Student: The target is an Ig-like C2-type domain of human fibroblast growth factor receptor 1. What chemical problem does the site pose?

Tutor: Its strands and loops mix greasy side chains with charged groups and exposed backbone. A helical minibinder has to cover the former without leaving the latter short of polar partners. All structures and binding effects here are model predictions, and experiments might disagree.

Student: Here is the target: PTLPEQAQPWGAPVEVESFLVHPGDLLQLRCRLRDDVQSINWLRDGVQLAESNRTRITGEEVEVQDSVPADSGLYACVTSSPSGSDTTYFSVNVS

And the starting binder: HHHLSESDEEQERLRFQFLQVMRDMTRNQARAYRRDSGAKEEVLRELRNQLRIIERFIRANRDNPELRRMAERLKRRIKRLIRAIQ

This is the structural model for those sequences.
């Protein structure tokens, strides 16, 4: 049988949520948090994401107003806690 | 300069992890097309997005030869897939 895509999730690959967004729309990404999370770091394409006039970061949420194709990227939310760290990925296509 | 601080090491590790995830995503699109050629336009849209992302990554990481080499290999694979599907 063909390999499903990572298939039938019992093989637990890295989860990536996909977002297809039209230019001009609001892009909202929300990090899923456990109770013991001490810090959250947002990345795009492996690089720390910074606030700007269109980008607001409120800890567990990133909001990009008036999105444009340049906002496309692989976003990540890296959480750290005493029990370890987790990363959640968001594949964003603004087109 | 070969000496890296712990923060620099973590940033480099995250960039390698990014490349690993991008590679997995590219493979998933190739599999999706093989399973259902009716998904052609969706697969092409995602592959073109991945290509733009990797091109930006290459420009941002030109000072790291290993990251650049890995990213260039992925870029070539993405281009080959797009040509084969379109």

The first trial is Asp24His, in the binder's first helix. How does it fare?

Tutor: It is predicted to be helpful and becomes the current lead. Asp24 has no steady contact, whereas histidine rests against the target's Val14 and hydrogen-bonds to its backbone. A ring with polar nitrogens can do both jobs, though the pose also shifts.

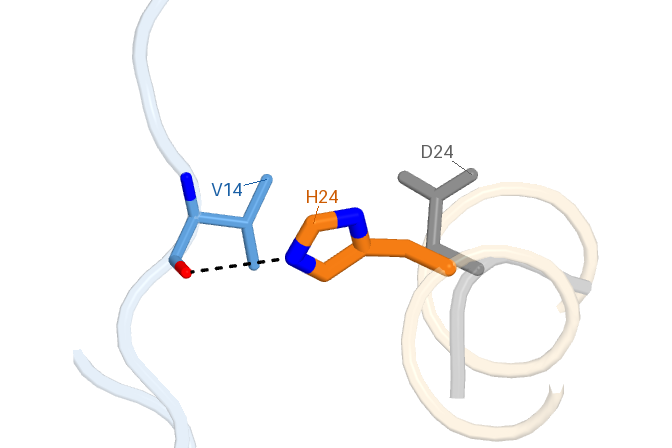
Asp24His beside the target's Val14, with the old side chain gray, the new one orange and target residues blue. Each close-up shows one of several predicted models, with close polar atoms joined by dashes; the discussion ignores those that don't recur across predictions.

Student: What about Gln17Asn/Phe18Tyr, on the same helix?

Tutor: The calculation strongly disfavors it. The shorter Asn17 loses glutamine's hydrogen bond to the target's Tyr89. Tyr18 keeps phenylalanine's contacts with the target's Asp45 and Leu74 and adds hydrogen bonds to their backbones, but the binder's His24 loses its bond. New hydrogen bonds need not mean a better design.

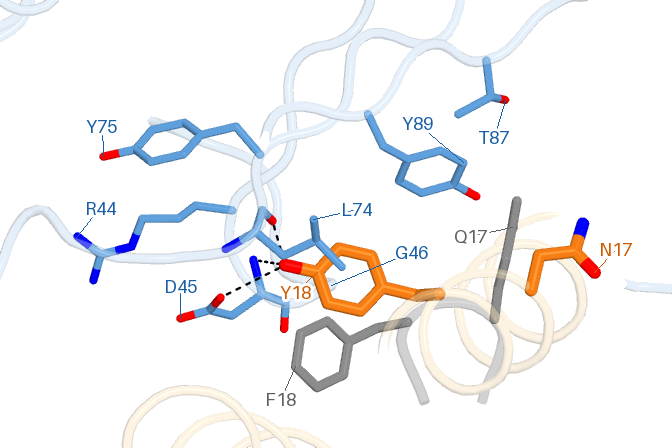
Gln17Asn/Phe18Tyr with the target's Asp45, Leu74 and Tyr89.

Student: And Glu46Arg, in the second helix?

Tutor: It underperforms badly in silico. Glutamate only grazes the target's Ser91, and arginine only grazes its Ser18. The binder's His24 again loses its backbone bond, but these contacts hardly explain so large a drop.

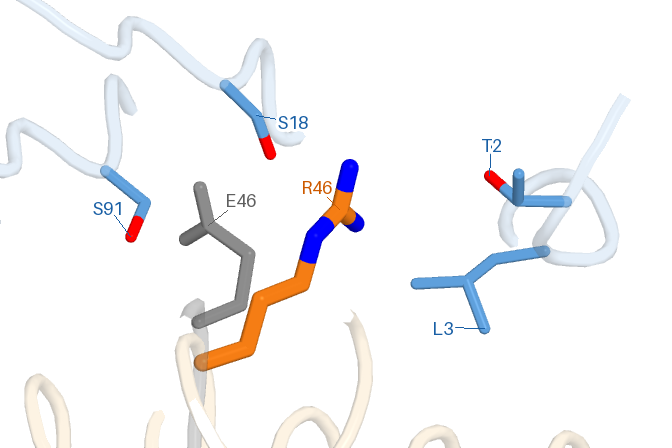
Glu46Arg with the target's Ser18 and Ser91.

Student: What does Gln20Arg/Tyr33Phe/Ile53Leu do?

Tutor: This design is more likely to bind, by the model, and takes over as the current lead. Binder positions 20 and 33 have no steady target contact before or after. On the second helix, Leu53 covers the target's Ser72 as well as the Gly73 that isoleucine touches. Leucine may fit this small-residue patch better, but no change is isolated.

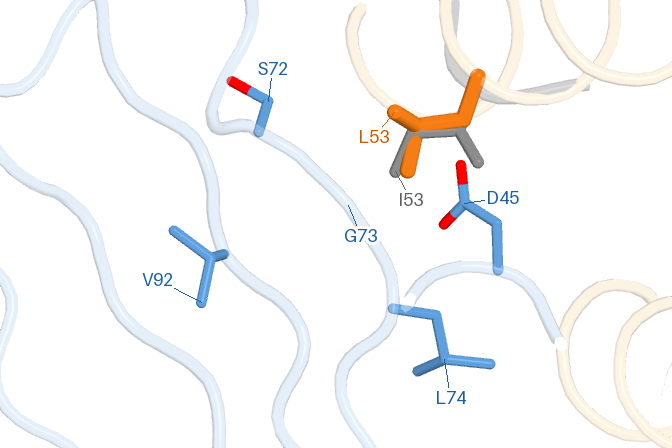
Ile53Leu with the target's Ser72 and Gly73.

Student: How about Phe18Asn/His24Met?

Tutor: It is predicted to be very harmful, and no reliable pose emerges. Asparagine replaces the ring lying on the target's Asp45 and Leu74, while methionine replaces the ring on its Val14. A small amide is probably poor cover for leucine, although either change could contribute.

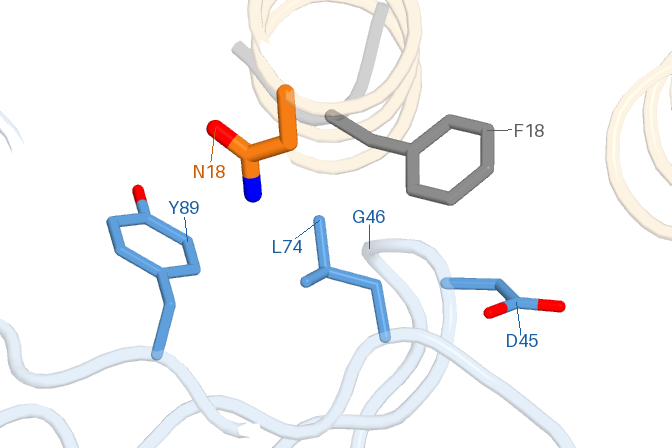
Phe18Asn overlaid on the earlier pose, near the target's Asp45 and Leu74.

Student: And Gln11Arg, early in the first helix?

Tutor: It is predicted to be harmless but no gain, so the current lead stands. Both side chains merely brush the target's Gly46, which suggests the added charge has little to act on.

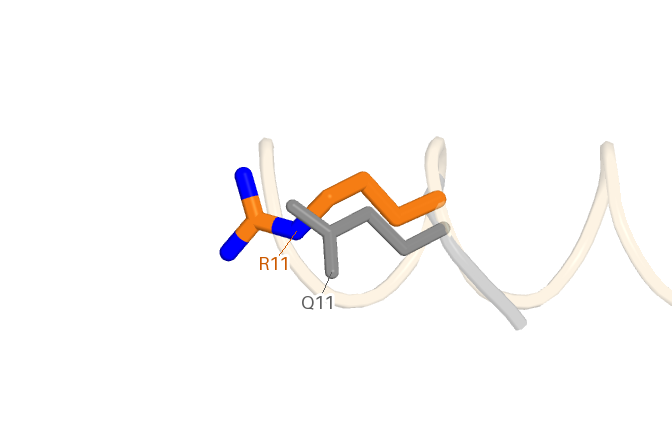
Gln11Arg, with no target residue near enough to draw.

Student: What happens with Arg15Gln/Arg45Trp/Arg56Gln?

Tutor: It is far less likely to bind, by the model, which cannot place it with confidence. In the current lead, Arg15 is marginal and Arg45 lies against the target's Leu20. Arg56, though near the target's like-charged Arg44, forms a salt bridge with its Asp45 and hydrogen-bonds to the backbone of its Ala70 and Ser72. Neutral glutamine cannot form that bridge, making it a suspect.

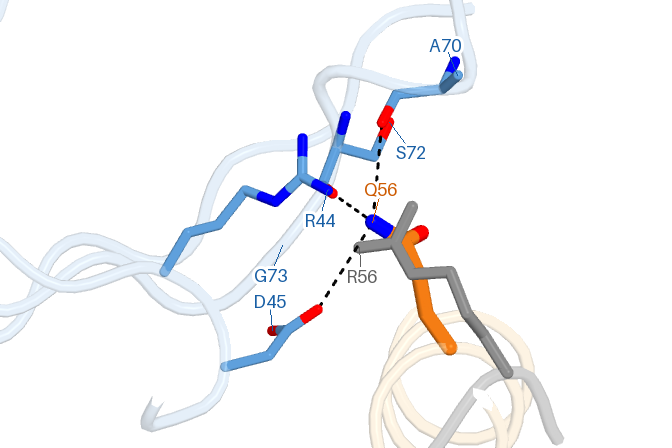
Arg56Gln with the target's Arg44, Asp45, Ala70 and Ser72.

Student: What of Asn49Tyr/Leu53Asn, both on the second helix?

Tutor: The calculation disfavors it. Tyr49 keeps asparagine's hydrogen bond to the target's Val92 backbone and its contact with Asn93, and adds a bond to the target's Ser91. Asn53 still touches the target's Gly73 but leaves Ser72, and the pose shifts. Losing leucine's nonpolar cover may outweigh the new bond.

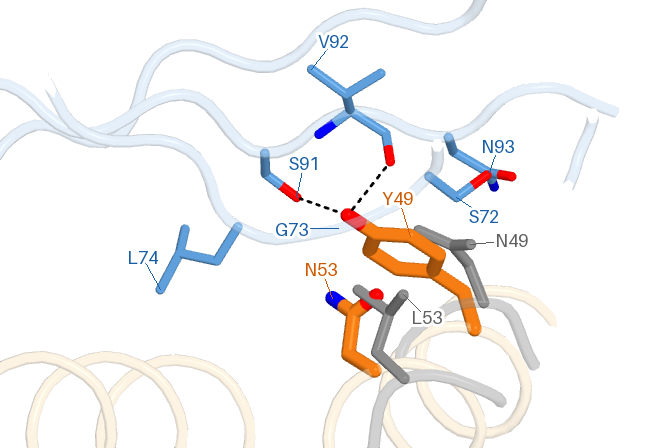
Asn49Tyr/Leu53Asn with the target's Ser72, Gly73 and Ser91 through Asn93.

Student: And Leu14Asp/Arg15Leu, on the first helix?

Tutor: It outperforms the current lead in silico and replaces it. Asp14 touches the target's Leu43 and Gly46, just as leucine does. Leu15 settles on that glycine, which arginine only skims. Glycine leaves backbone exposed for a nonpolar side chain to lie on, so this may help, but the credit belongs to the pair.

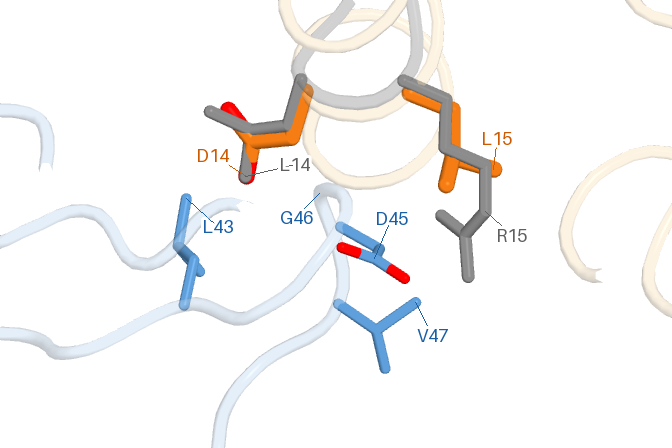
Leu14Asp/Arg15Leu with the target's Leu43, Gly46 and Val47.

Student: How does Leu53Arg/Phe57Asp do?

Tutor: It is predicted to be severely harmful, leaving no trustworthy pose. Leu53 covers the target's Ser72 and Gly73, and Phe57 sits just within reach of its Asp45. Arginine may be costly to bury, and the new aspartate could repel the target's.

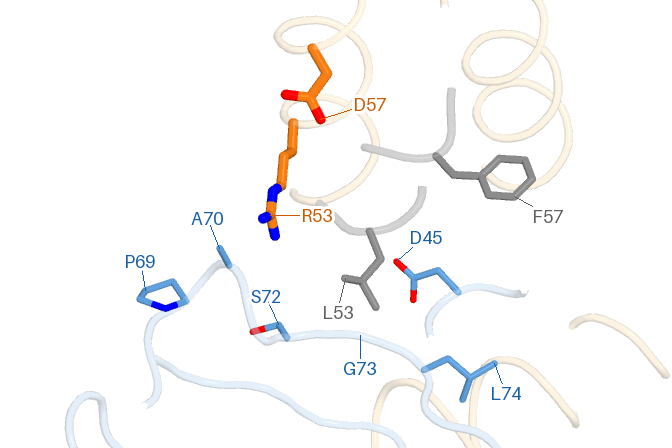
Leu53Arg/Phe57Asp overlaid on the earlier pose, near the target's Asp45, Ser72 and Gly73.

Student: And Asn49Thr/Arg56His?

Tutor: It is heavily disfavored by the calculation, with no dependable pose. Threonine may not reach the target's Val92 backbone as asparagine does. Histidine, shorter than arginine and mostly neutral, seems a poor partner for the target's Asp45.

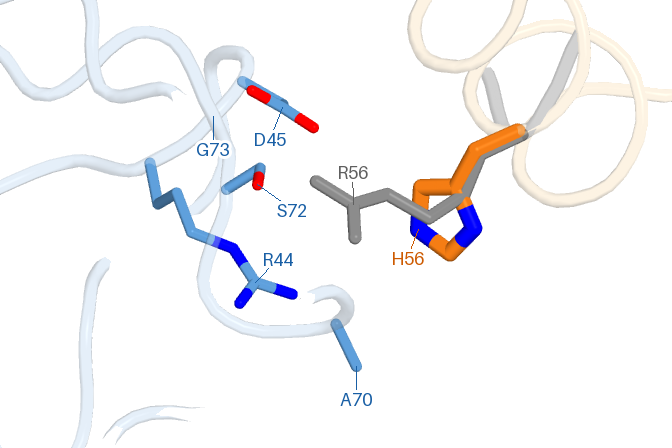
Arg56His overlaid on the earlier pose, near the target's Asp45, Ala70 and Ser72.

Student: What does Asn49His do alone?

Tutor: It is level with the current lead in silico and is not kept. Histidine stays against the target's Asn93 and swaps the hydrogen bond to Val92's backbone for one to the target's Ser91, apparently an even trade.

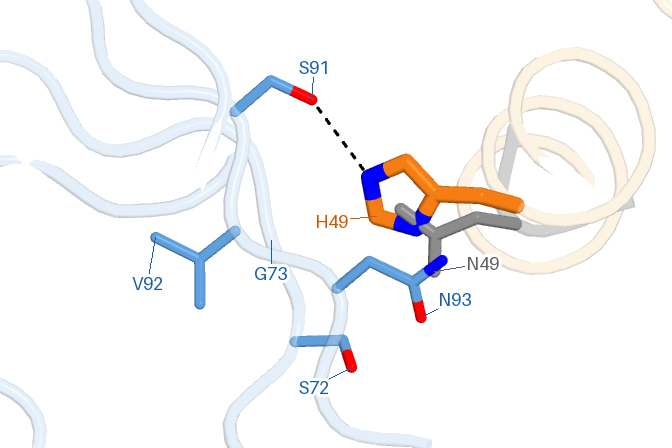
Asn49His with the target's Ser91, Val92 and Asn93.

Student: And His24Glu/Arg45His/Asn49His?

Tutor: The combination is predicted to be harmless, without displacing the current lead. His49 again bonds to the target's Ser91. Glu24 gives up the contact with the target's Val14, and His45 only grazes the target's Leu20, on which arginine rests. Neither lost contact seems essential here, despite histidine's earlier benefit at position 24.

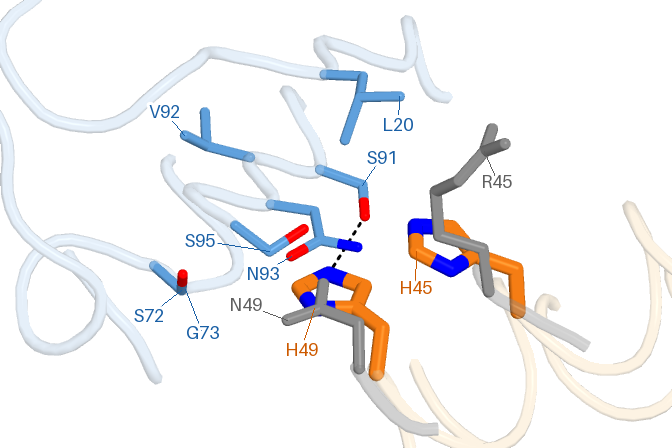
Arg45His/Asn49His with the target's Leu20, Ser91 and Asn93.

Student: What about Asp14Arg/Leu15Phe/Leu53Glu?

Tutor: By the model it is much less likely to bind, and its placement is uncertain. Larger side chains replace those on the target's Leu43 and Gly46, and a charge replaces the leucine on its Ser72 and Gly73. Crowding or a buried charge could be responsible.

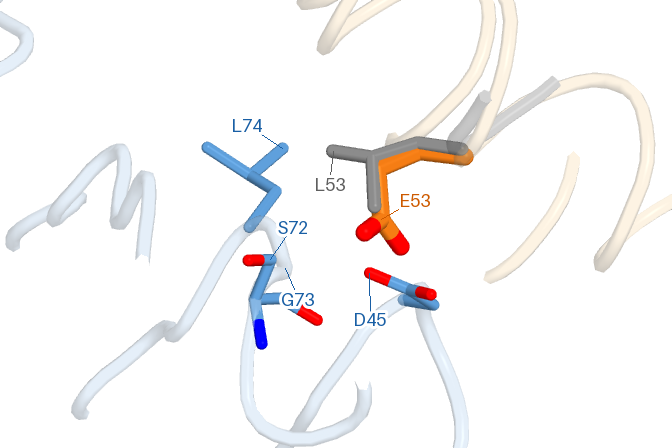
Leu53Glu overlaid on the earlier pose, near the target's Asp45, Ser72 and Gly73.

Student: How does Phe18His/Val21Tyr/Asn49Gln fare?

Tutor: It underperforms by a wide margin in silico, with no credible pose. The binder's Val21 nestles among the target's Val14, Leu74 and Tyr89, where tyrosine may be too large. Histidine also puts a more polar ring by that leucine, and glutamine lengthens the amide that bonds to the target's Val92. Their effects cannot be separated.

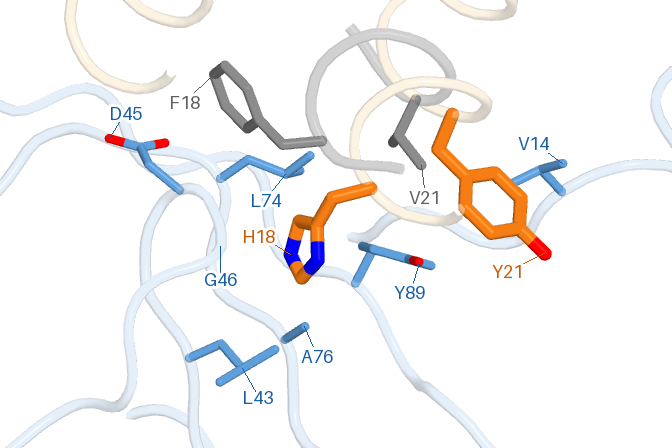
Phe18His/Val21Tyr with the target's Val14, Asp45, Leu74 and Tyr89.

Student: And Phe18Leu/Glu46Asp?

Tutor: This is predicted to be very harmful, with no pose to rely on. Leucine stays greasy but lacks the broad face that phenylalanine lays on the target's Asp45 and Leu74. The binder's Glu46 only skims the target's Ser91 and Asn93, so the missing ring is the likelier cause.

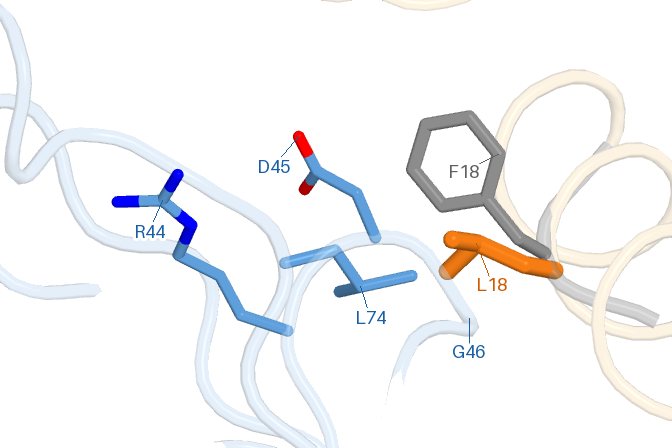
Phe18Leu overlaid on the earlier pose, near the target's Asp45 and Leu74.

Student: What comes of Asn49Lys/Arg56Lys?

Tutor: The calculation strongly disfavors it and finds no convincing pose. Lys56 keeps the charge but lacks arginine's flat, branched head, which reaches the target's Asp45 and nearby backbone together. Lys49 also replaces the amide bonding to the target's Val92, so blame may be shared.

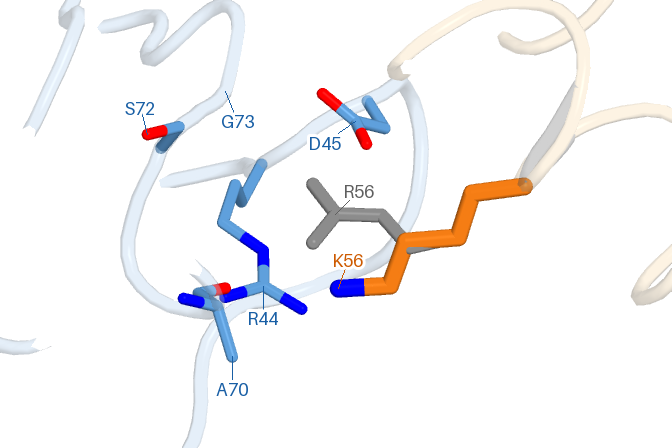
Arg56Lys overlaid on the earlier pose, near the target's Asp45, Ala70 and Ser72.

Student: And Asp14Tyr/Asn49Tyr?

Tutor: It is about as likely to bind, by the model, so the current lead remains. Tyr14 keeps aspartate's contacts with the target's Leu43 and Gly46. Tyr49 retains the bond to the target's Val92 and adds bonds to its Ser91 and Gly73 backbone. This tolerance points toward Leu53Asn as the earlier liability, though the backgrounds differ.

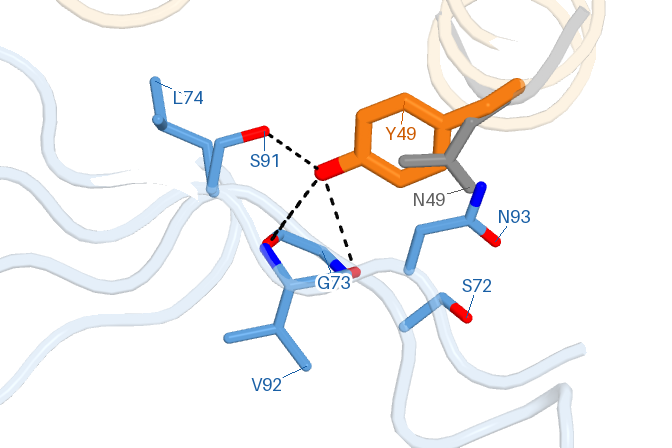
Asn49Tyr with the target's Gly73, Ser91, Val92 and Asn93.

Student: What about Glu46Asp alone?

Tutor: It is predicted to be harmless, and the current lead is unchanged. The shorter side chain loses only faint contacts with the target's Ser91 and Asn93. That strengthens the case against Phe18Leu in the earlier pair.

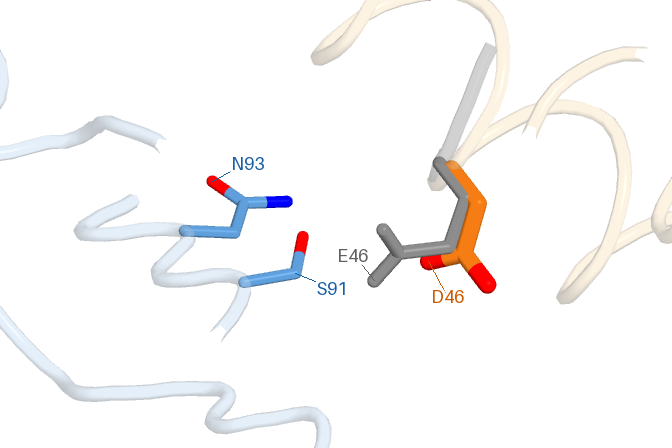
Glu46Asp with the target's Ser91 and Asn93.

Student: Which design is best overall?

Tutor: The one carrying Leu14Asp/Arg15Leu/Gln20Arg/Asp24His/Tyr33Phe/Ile53Leu. It far outperforms the start in silico, with a confidently predicted interface.

Its sequence is: HHHLSESDEEQERDLFQFLRVMRHMTRNQARAFRRDSGAKEEVLRELRNQLRLIERFIRANRDNPELRRMAERLKRRIKRLIRAIQ

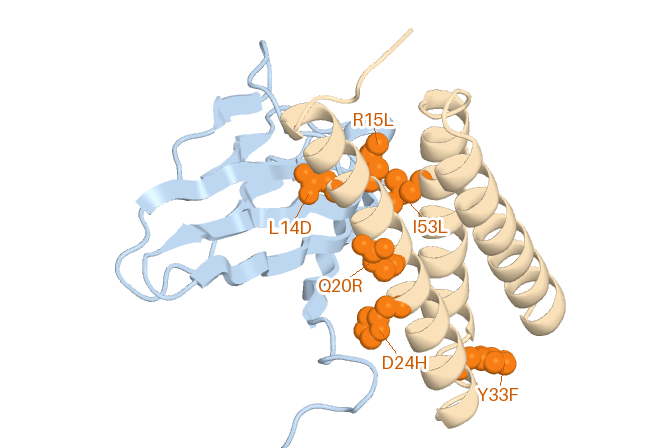
The final complex, with the target pale blue, the binder pale orange and side chains that differ from the start as orange spheres.

Student: So what does this target want from a binder?

Tutor: On the binder's first helix, the predictions favor Phe18 and a compact Val21 around the target's Leu74, with Gln17 reaching its Tyr89. The best design also has Leu15 on the target's Gly46, Met25 on its Val16 and Ser91, and His24 at its Val14, though that histidine seems replaceable.

On the second helix, they favor nonpolar Leu53 over the target's Ser72 and Gly73, and Arg56 linking its Asp45 with nearby backbone. Binder position 49 accepts asparagine, histidine or tyrosine, each hydrogen-bonding to the target strand around Val92.

They argue against replacing the binder's Phe18 or Arg56, placing polar or charged groups at its position 53, and putting arginine at its position 46. Only that last warning rests on a change tested alone.